Biochemist: The target is a DUF192 domain-containing protein from Bacillus, or possibly one domain of it: MKLLNTANGIVVAERITNAHSFFSRLKGLMFTRAFPAGSALHIQPCRSIHTFFMNYAIDVVFVDSHFEVVAVLENMQPKRVSKVYSEAASAIELPAGTIERTGINPGMILTRIRRGGNDL

The starting binder is a nanobody, numbered sequentially along its chain: QVQLVESGGGLVQAGDSLRLACAASGITLSNLAVGWFRQAPGKEREYIARISMVSGSTYYADSVKGRYTISRDNAKNTAYLQMNSLKPEDTANYYCAADSDGYYSRREQYLDYWGQGTQVTVSS

Computed backbone of the complex, before any changes:
């Protein structure tokens, strides 16, 4: 699955992976030296993110149940906790700088599409 | 001891331009976002614009898109709102706001710091 910004047609991530629990996220990112390029981690349900055990900054996008962007956190540093976004259904963690590169802003709609598909 | 101070408001004629400034002290804006809101008499506060002080990316509400431009100057710890082609309906008290943790949301309940406001009055 790819992640697409429908507002401008830009591919946000070449591979988006789901995590259903806090432990799945911890296993996936907690002990890595860097967020894998072209990847995204979708955490559902989620209304708040922390970076307590991370050693690098990330970008975070909170979305509602329609994948409309509720909030964006650019360059979220290690050892931080976000506010609780009551409108969010889930969070998407991305390599730092992805929000700037892809133009993600609140109110935009993101979508997931099949890899190798011709959808924009 | 965090302060946001708006300046640049005043009385102008329809069609005029104004530039508002939001200067911060006690906090460094360069890792944050700055939002602009306005409140006309008898109306609810309206979110009108935002800039990421990190990347410079912007958002504008439809009511002001094409007429207002938000910008930043991290060296001066200041965000600006350029308002062009002003109309009497733009008459409002204008506020800037910032989030202490760099959260970029349109909802005012997530914004920790607010200025006291600067009045813009546009006469016909």
């Amino acid at each position: 699955m790819k992640l697409l910004n429908t507002a401008n047609g830009i591919v946000v991530a070449e591979r988006i992976t789901n995590a259903h629990s806090f432990f799945s996220r911890l296993k996936g990112l907690m002990f890595t030296r860097a967020f894998p390029a072209g990847s995204a981690l979708h955490i559902q349900p989620c209304r708040s993110i922390h970076t307590f055990f991370m050693n690098y900054a990330i970008d975070v996008v909170f979305v509602d149940s329609h994948f409309e962007v509720v909030a964006v956190l650019e360059n979220m540093q290690p050892k931080r906790v976000s506010k609780v976004y009551s409108e969010a259904a889930s969070a998407i963690e991305l390599p730092a700088g992805t929000i700037e590169r892809t133009g993600i802003n609140p109110g935009m709609i993101l979508t997931r599409i099949r890899r190798g598909g011709n959808d924009l | 001891q965090v302060q946001l101070v708006e300046s640049g408001g005043g009385l102008v004629q329809a069609g005029d331009s104004l530039r508002l400034a939001c200067a911060a002290s006690g906090i460094t804006l360069s890792n944050l976002a700055v939002g602009w809101f306005r409140q006309a008499p008898g109306k609810e506060r309206e979110y009108i614009a935002r800039i990421s002080m990190v990347s410079g990316s912007t958002y504008y509400a439809d009511s002001v898109k094409g007429r207002y431009t938000i910008s930043r100057d991290n060296a001066k710890n200041t965000a600006y709102l350029q308002m062009n082609s002003l109309k009497p309906e733009d008459t409002a008290n204008y506020y800037c706001a910032a989030d202490s943790d760099g959260y970029y949301s349109r909802r005012e309940q997530y914004l920790d710091y607010w200025g006291q406001g600067t009045q813009v009055t546009v006469s016909s």

Which site are we discussing?

Structural biologist: A surface of strands and loops, including the target's E68 to E74, M76, K83 to E87 and G103 to M108, plus E100 on a helix. The starting binder has no reliable pose. Nothing here is measured in a lab; structures and outcomes alike are computed.

Biochemist: The first trial is R107E/D112Y in CDR3, with no known contacts to lose. Is predicted binding impaired?

Structural biologist: Yes, it is impaired. Reversing one charge and removing another leaves the binder without a dependable pose, so contacts cannot explain the decline. We keep the starting design.

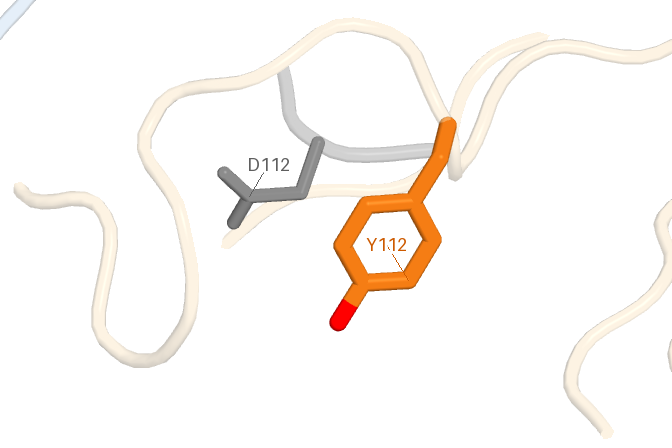
D112Y, with the old binder laid onto the new pose and no target residue near enough to draw; close-ups show old side chains in gray, new ones in orange and target residues in blue. Throughout, dashed lines are the polar contacts of just the one model drawn; the text counts only contacts that most of the models share.

Biochemist: Y103R replaces a CDR3 aromatic, likewise unplaced, with a positive charge. Does it compromise predicted recognition of the target?

Structural biologist: Yes, recognition is compromised, and the substitution is dropped. The ring may offer something arginine cannot, but neither version docks convincingly enough to tell.

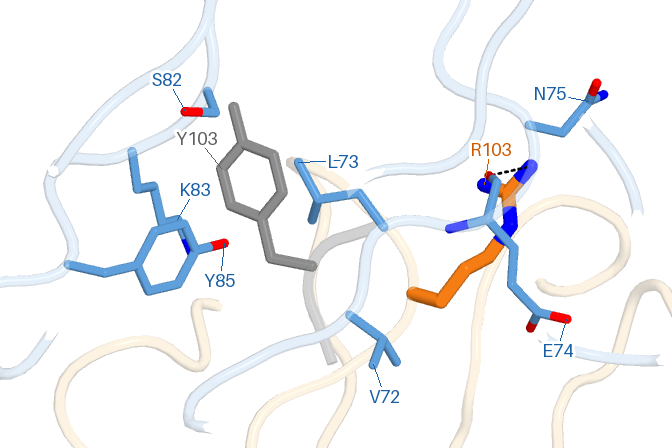
Y103R with the target's V72 to N75, K83 and Y85.

Biochemist: S52L puts a hydrophobic side chain in CDR2, where the serine has no established partner. Is this expected to be a better binder?

Structural biologist: No, they are about on par. The pose remains uncertain, and the starting design stays.

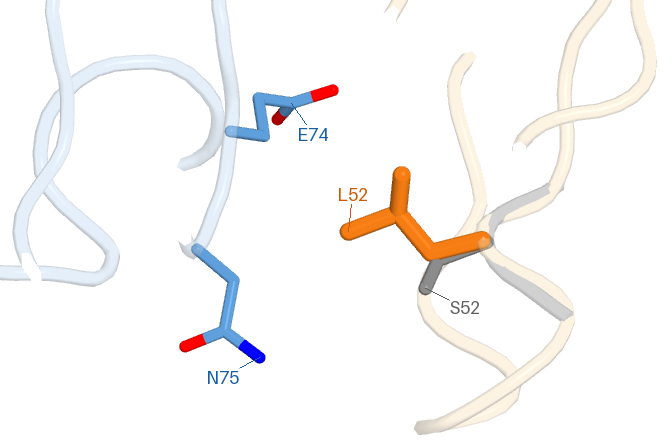
S52L near the target's E74 and N75, with the old binder laid onto the new pose.

Biochemist: S55K/Y59K adds positive charge at two CDR2 positions with no defined contacts. Does it weaken or strengthen the modelled association?

Structural biologist: It weakens it, so we leave it behind. There is still no trustworthy pose, and neither lysine can be blamed individually.

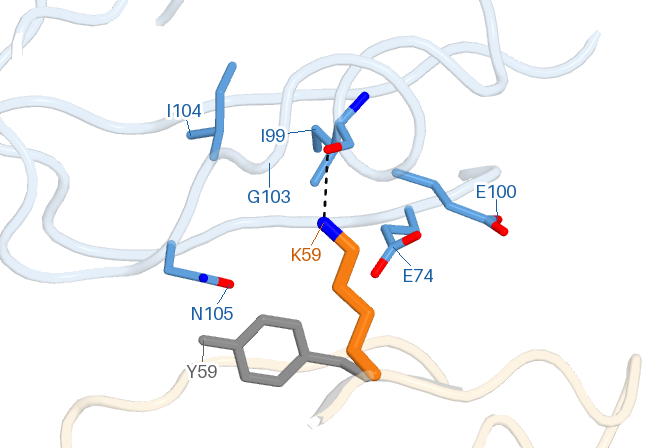
Y59K near the target's E74, E100 and G103 to N105, with the old binder laid onto the new pose.

Biochemist: Y104F removes the hydroxyl from a CDR3 tyrosine with no assigned contacts. Is the predicted effect on affinity positive, negative or null?

Structural biologist: Strongly positive, and this becomes the current lead. A credible pose appears, with the binder's F104 making a backbone-to-backbone hydrogen bond to the target's V72 and resting against its P106. Aromatic rings stack well on proline, and phenylalanine probably settles there more easily without a hydroxyl to accommodate.

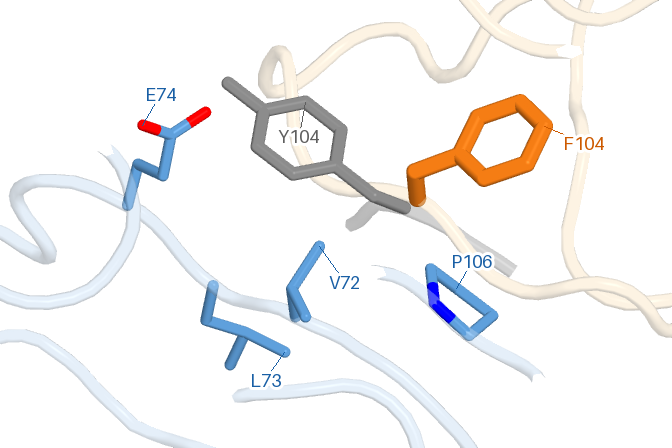
Y104F with the target's V72, L73, E74 and P106.

Biochemist: Next is S52N in CDR2, where the serine makes no lasting contact. Does it disrupt the predicted association?

Structural biologist: No, association is promoted, and we carry it forward. N52 hydrogen-bonds to the target's E74, although the binder's S55 stops packing against the target's E100. The longer amide likely reaches a carboxylate that serine cannot.

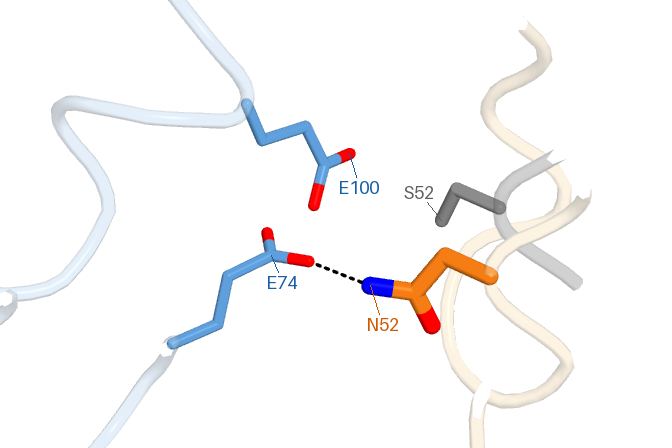
S52N with the target's E74 and E100.

Biochemist: Q109R changes a CDR3 glutamine that only grazes the target's S86 and E87. Is modelled binding impaired?

Structural biologist: No, it is roughly preserved, and the current lead stays. R109 hydrogen-bonds to the target's S86 and forms a salt bridge with its E87, while the binder's R106 now packs against the target's G107. The additions bring no clear benefit, perhaps because ordering and desolvating a flexible arginine costs as much as it earns.

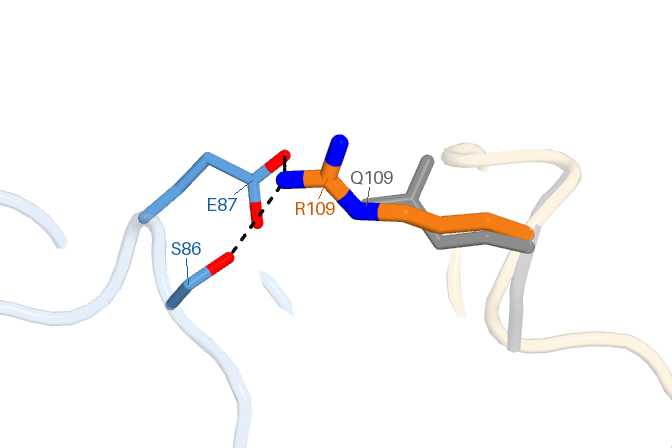
Q109R with the target's S86 and E87.

Biochemist: F104Y restores the hydroxyl on the residue that bonds to the target's V72 backbone and lies against its P106. Is predicted recognition compromised?

Structural biologist: Yes, severely, so F104 stays. The binder no longer has a reliable pose even with N52 present, which suggests that the hydroxyl is a liability here.

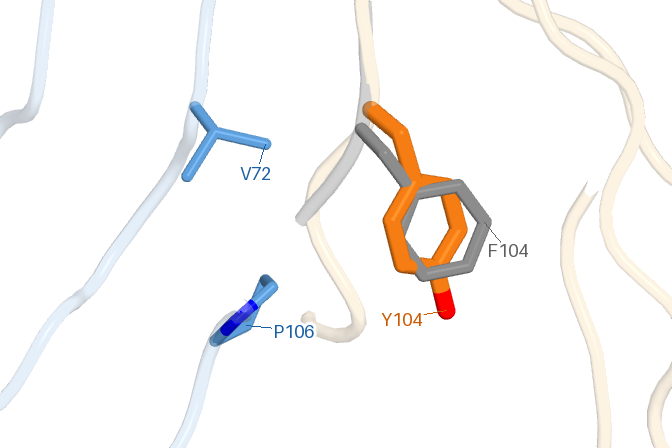
F104Y with the target's V72 and P106.

Biochemist: In CDR2, Y59 lies against the target's N105 and M108. Is the Y59Q version predicted to bind better than the current lead?

Structural biologist: No, it is a much poorer binder, with no convincing pose, and we keep Y59. Glutamine presumably cannot replace the broad, rigid face that tyrosine presents to the methionine and its loop.

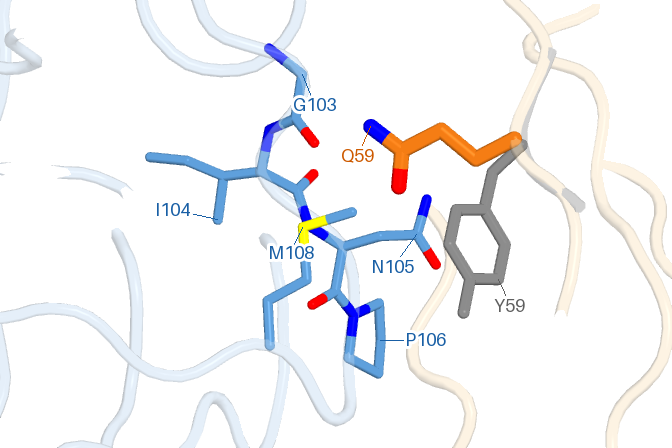
Y59Q near the target's N105, P106 and M108, with the variant laid onto the earlier design's pose.

Biochemist: Now S57N/S100R. The binder's S57, in CDR2, hydrogen-bonds to and packs against the target's E100, while S100 in CDR3 has no steady partner. Does the modelled association weaken or strengthen?

Structural biologist: It strengthens, making this the current lead. N57 still packs against the target's E100, but that glutamate loses its hydrogen bonds to binder positions 55 and 57, and R100 finds no stable partner. The contacts do not explain the gain, and neither substitution can be credited alone.

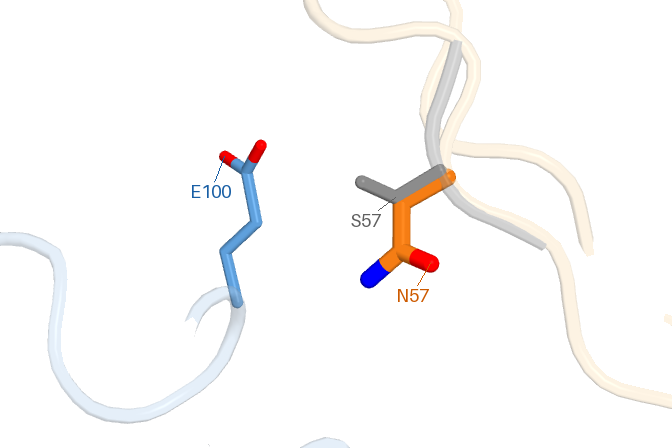
S57N with the target's E100.

Biochemist: Take N52L/R100S/D101E/E108G. N52 hydrogen-bonds to the target's E74. In CDR3, D101 brushes the target's K83, while R100 and E108 touch nothing consistently. Is the expected effect on affinity positive, negative or null?

Structural biologist: Strongly negative, so all are discarded. L52 merely packs against the target's E74, E101 skims its V81 and K83, and S100 and G108 remain unengaged. The binder's Y110 gains a backbone hydrogen bond to the target's K83, but Y47 and S105 lose hydrogen bonds to the target's N105 and V70, and Y103 leaves its M76. Leucine is an unlikely partner for a carboxylate, though the cause cannot be isolated.

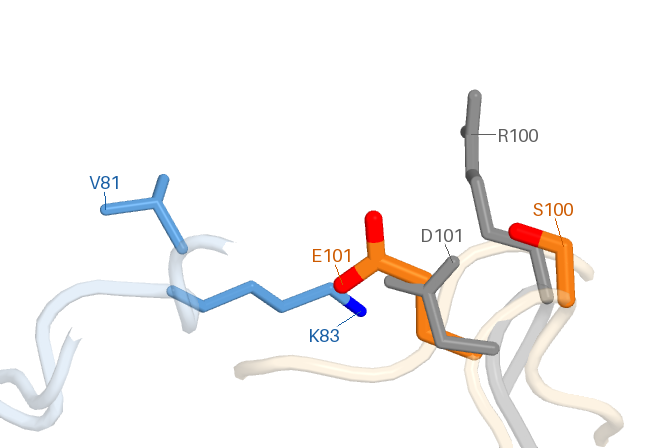
D101E and R100S with the target's V81 and K83.

Biochemist: F104L swaps the ring for a branched hydrophobe, at the position holding the target's V72 backbone and P106. Does it disrupt the predicted association?

Structural biologist: Yes, badly, and F104 remains. Leucine keeps those contacts and adds packing on the target's V72, and Y110 gains the backbone bond to its K83. However, the binder's Y47, R50 and N57 lose their links to the target's N105, E74 and E100, respectively. I infer that the flat ring helps seat the surrounding interface in a way hydrophobicity alone does not.

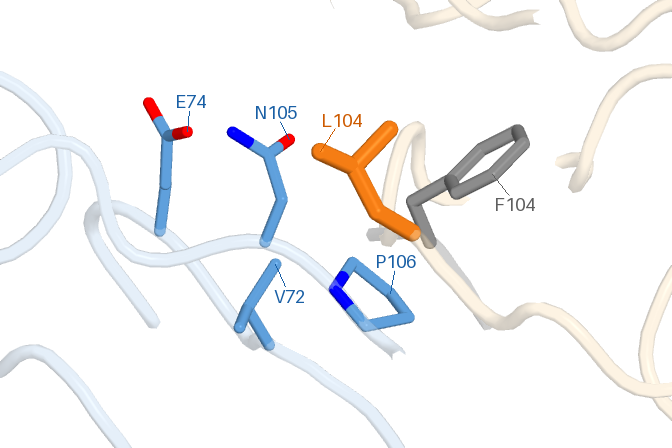
F104L with the target's V72, E74, N105 and P106.

Biochemist: The binder's S105, in CDR3, hydrogen-bonds to the backbone of the target's V70 and packs against its A71. Is predicted binding impaired by S105G?

Structural biologist: Yes, greatly, so serine stays. Glycine makes only glancing contact with the target's V70 and P106, and the pose shifts. The binder's Y103 trades the target's M76 for A71 and Y85, and F104 gains packing on its V72, while Y47 and Y59 lose the target's N105 and M108, respectively. The serine probably fixes the loop against the strand, whereas glycine lets it slide.

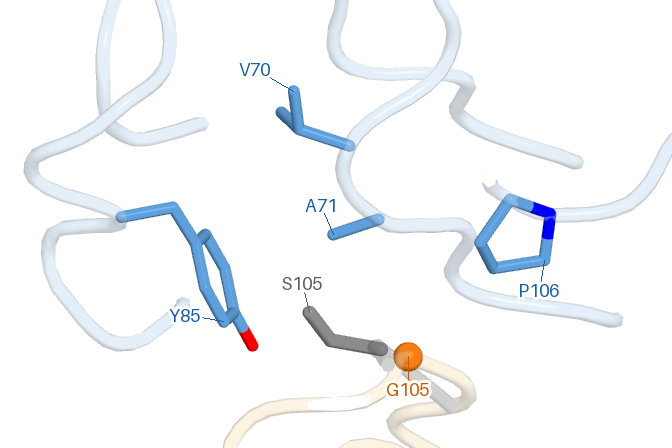
S105G with the target's V70, A71, Y85 and P106.

Biochemist: F104Y comes up again, now alongside N57 and R100, with F104 still engaging the target's V72 backbone and P106. Is modelled recognition compromised in this background?

Structural biologist: Yes, heavily, and the current lead stands. This time the pose holds. Tyrosine keeps the old contacts, packs against the target's V72 and E74, and hydrogen-bonds to that glutamate. The binder's Y110 gains the backbone bond to the target's K83, but R50 loses its salt bridge to the target's E74. The hydroxyl may disturb the local polar network, so a new hydrogen bond need not be a net gain.

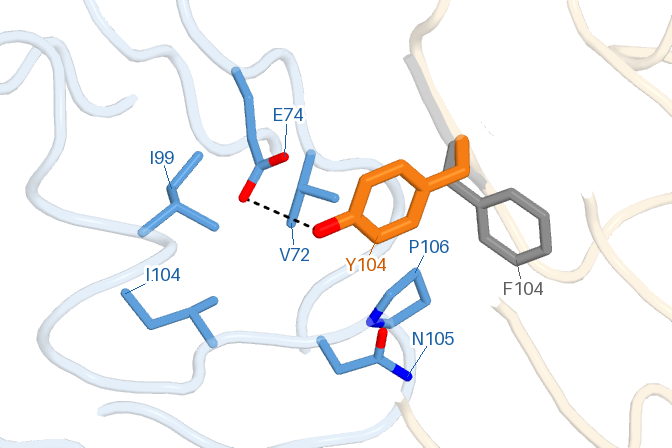
F104Y with the target's V72, E74, I104, N105 and P106.

Biochemist: Consider R50Q/D101E/S105D/Y110W. R50 in CDR2 salt-bridges to the target's E74 and hydrogen-bonds to its N105. D101 grazes the target's K83, and S105 holds its V70 and A71. Y110 in CDR3 packs against the target's K83, Y85 and E87 and hydrogen-bonds to its S86 and E87. Is this predicted to be a better binder?

Structural biologist: No, it is far poorer and is set aside. No dependable pose survives. Aspartate may suit a backbone carbonyl badly, and tryptophan lacks tyrosine's hydroxyl, but the individual effects cannot be separated.

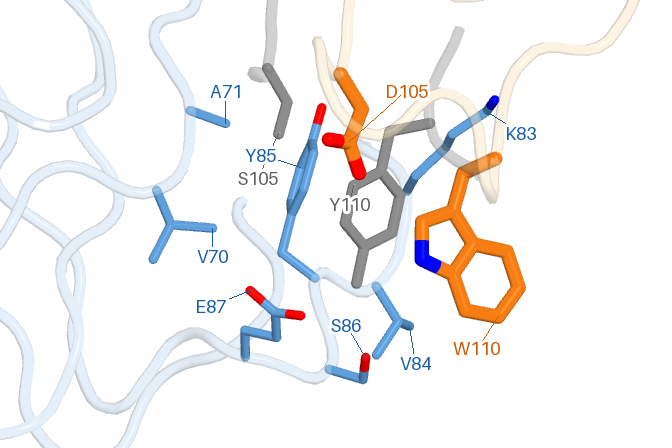
Y110W and S105D with the target's V70, A71 and K83 to E87.

Biochemist: Then R50N/R106S/E108S/Q109R. R50 engages the target's E74 and N105. In CDR3, R106 salt-bridges to the target's E68 and packs against its P106, E108 has no steady contact, and Q109 now hydrogen-bonds to the target's E87. Does the predicted association weaken or strengthen?

Structural biologist: It strengthens, and this becomes the current lead. N50 keeps only the bond to the target's N105. S106 skims the target's V70, P106 and G107, R109 skims its S86 and E87, and S108 is unengaged. The binder's R107 takes over the salt bridge to the target's E68, while S55 and Y59 gain packing on its E100 and G103, respectively. Lost are the contacts of Y47, N57 and Y110's side chain with the target's N105, E100 and K83, in that order. Shorter side chains may let the loops settle better, but no single substitution earns the credit.

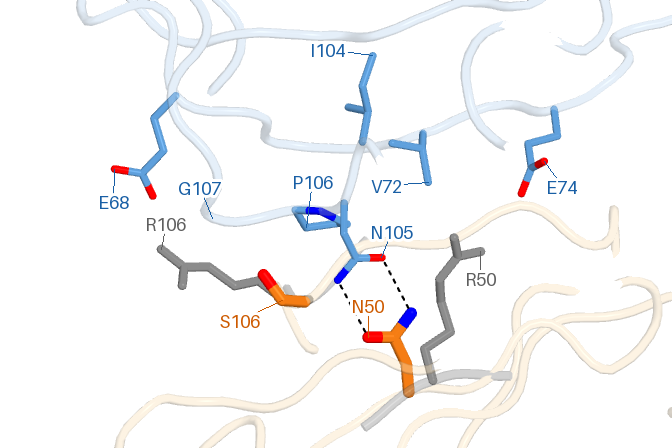
R106S and R50N with the target's E68, V72, E74 and I104 to G107.

Biochemist: What about Y59H/S106V/R107N/Y110R? Y59 covers the target's G103, N105 and M108, and S106 grazes its V70, P106 and G107. R107 salt-bridges to the target's E68 and E87 and packs against its V70, while Y110 grips its K83 to E87 stretch. Is the predicted effect on affinity positive, negative or null?

Structural biologist: Strongly negative, with no credible pose, so the current lead stays. Removing both tyrosines and the bridging arginine probably strips away too much support, though their shares are unknown.

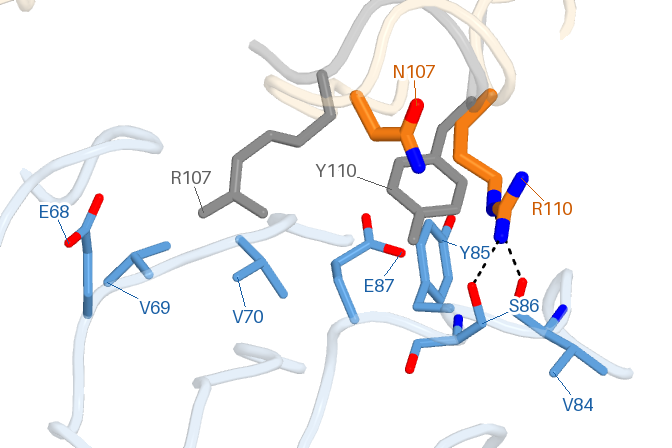
Y110R and R107N with the target's E68 to V70 and V84 to E87.

Biochemist: Which design is best overall?

Structural biologist: The one carrying R50N/S52N/S57N/S100R/Y104F/R106S/E108S/Q109R. It has a confident modelled interface and is predicted to bind far better than the start: QVQLVESGGGLVQAGDSLRLACAASGITLSNLAVGWFRQAPGKEREYIANINMVSGNTYYADSVKGRYTISRDNAKNTAYLQMNSLKPEDTANYYCAADRDGYFSSRSRYLDYWGQGTQVTVSS

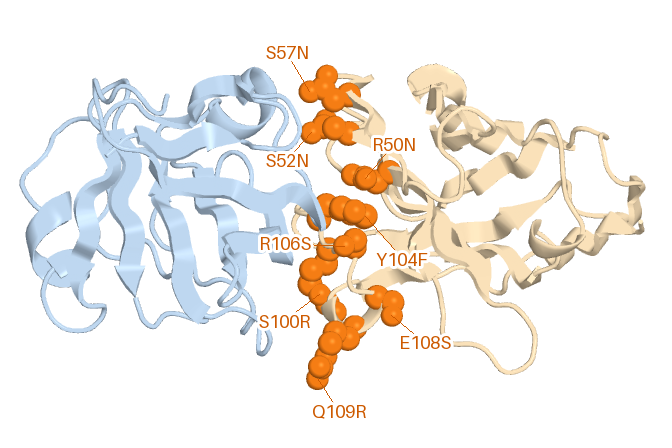
The final complex, with the target in pale blue, the binder in pale orange and side chains that differ from the start as orange spheres.

Biochemist: So what does this target want from a binder?

Structural biologist: The predictions favor a CDR3 held against the target's V70 to V72 strand, with phenylalanine at binder position 104 resting on the target's P106 and serine at 105 bonding to the V70 backbone. In CDR2, they favor tyrosine at 59 over the target's N105 and M108, and asparagine at 52 for its E74. Single substitutions support each of those choices.

Other features are modelled but less directly tested. The binder's Y103 packs against the target's L73 and M76, N50 bonds to its N105, and Y110 lies along its Y85 to E87. The binder's R107 meets the target's acidic E68 and E87, while D99 and D112 pair with its K83.

The predictions argue against tyrosine or leucine at binder position 104, glycine at 105 and glutamine at 59. They also caution against replacing several well-connected residues at once, or assuming that an extra salt bridge or hydrogen bond will raise the predicted affinity.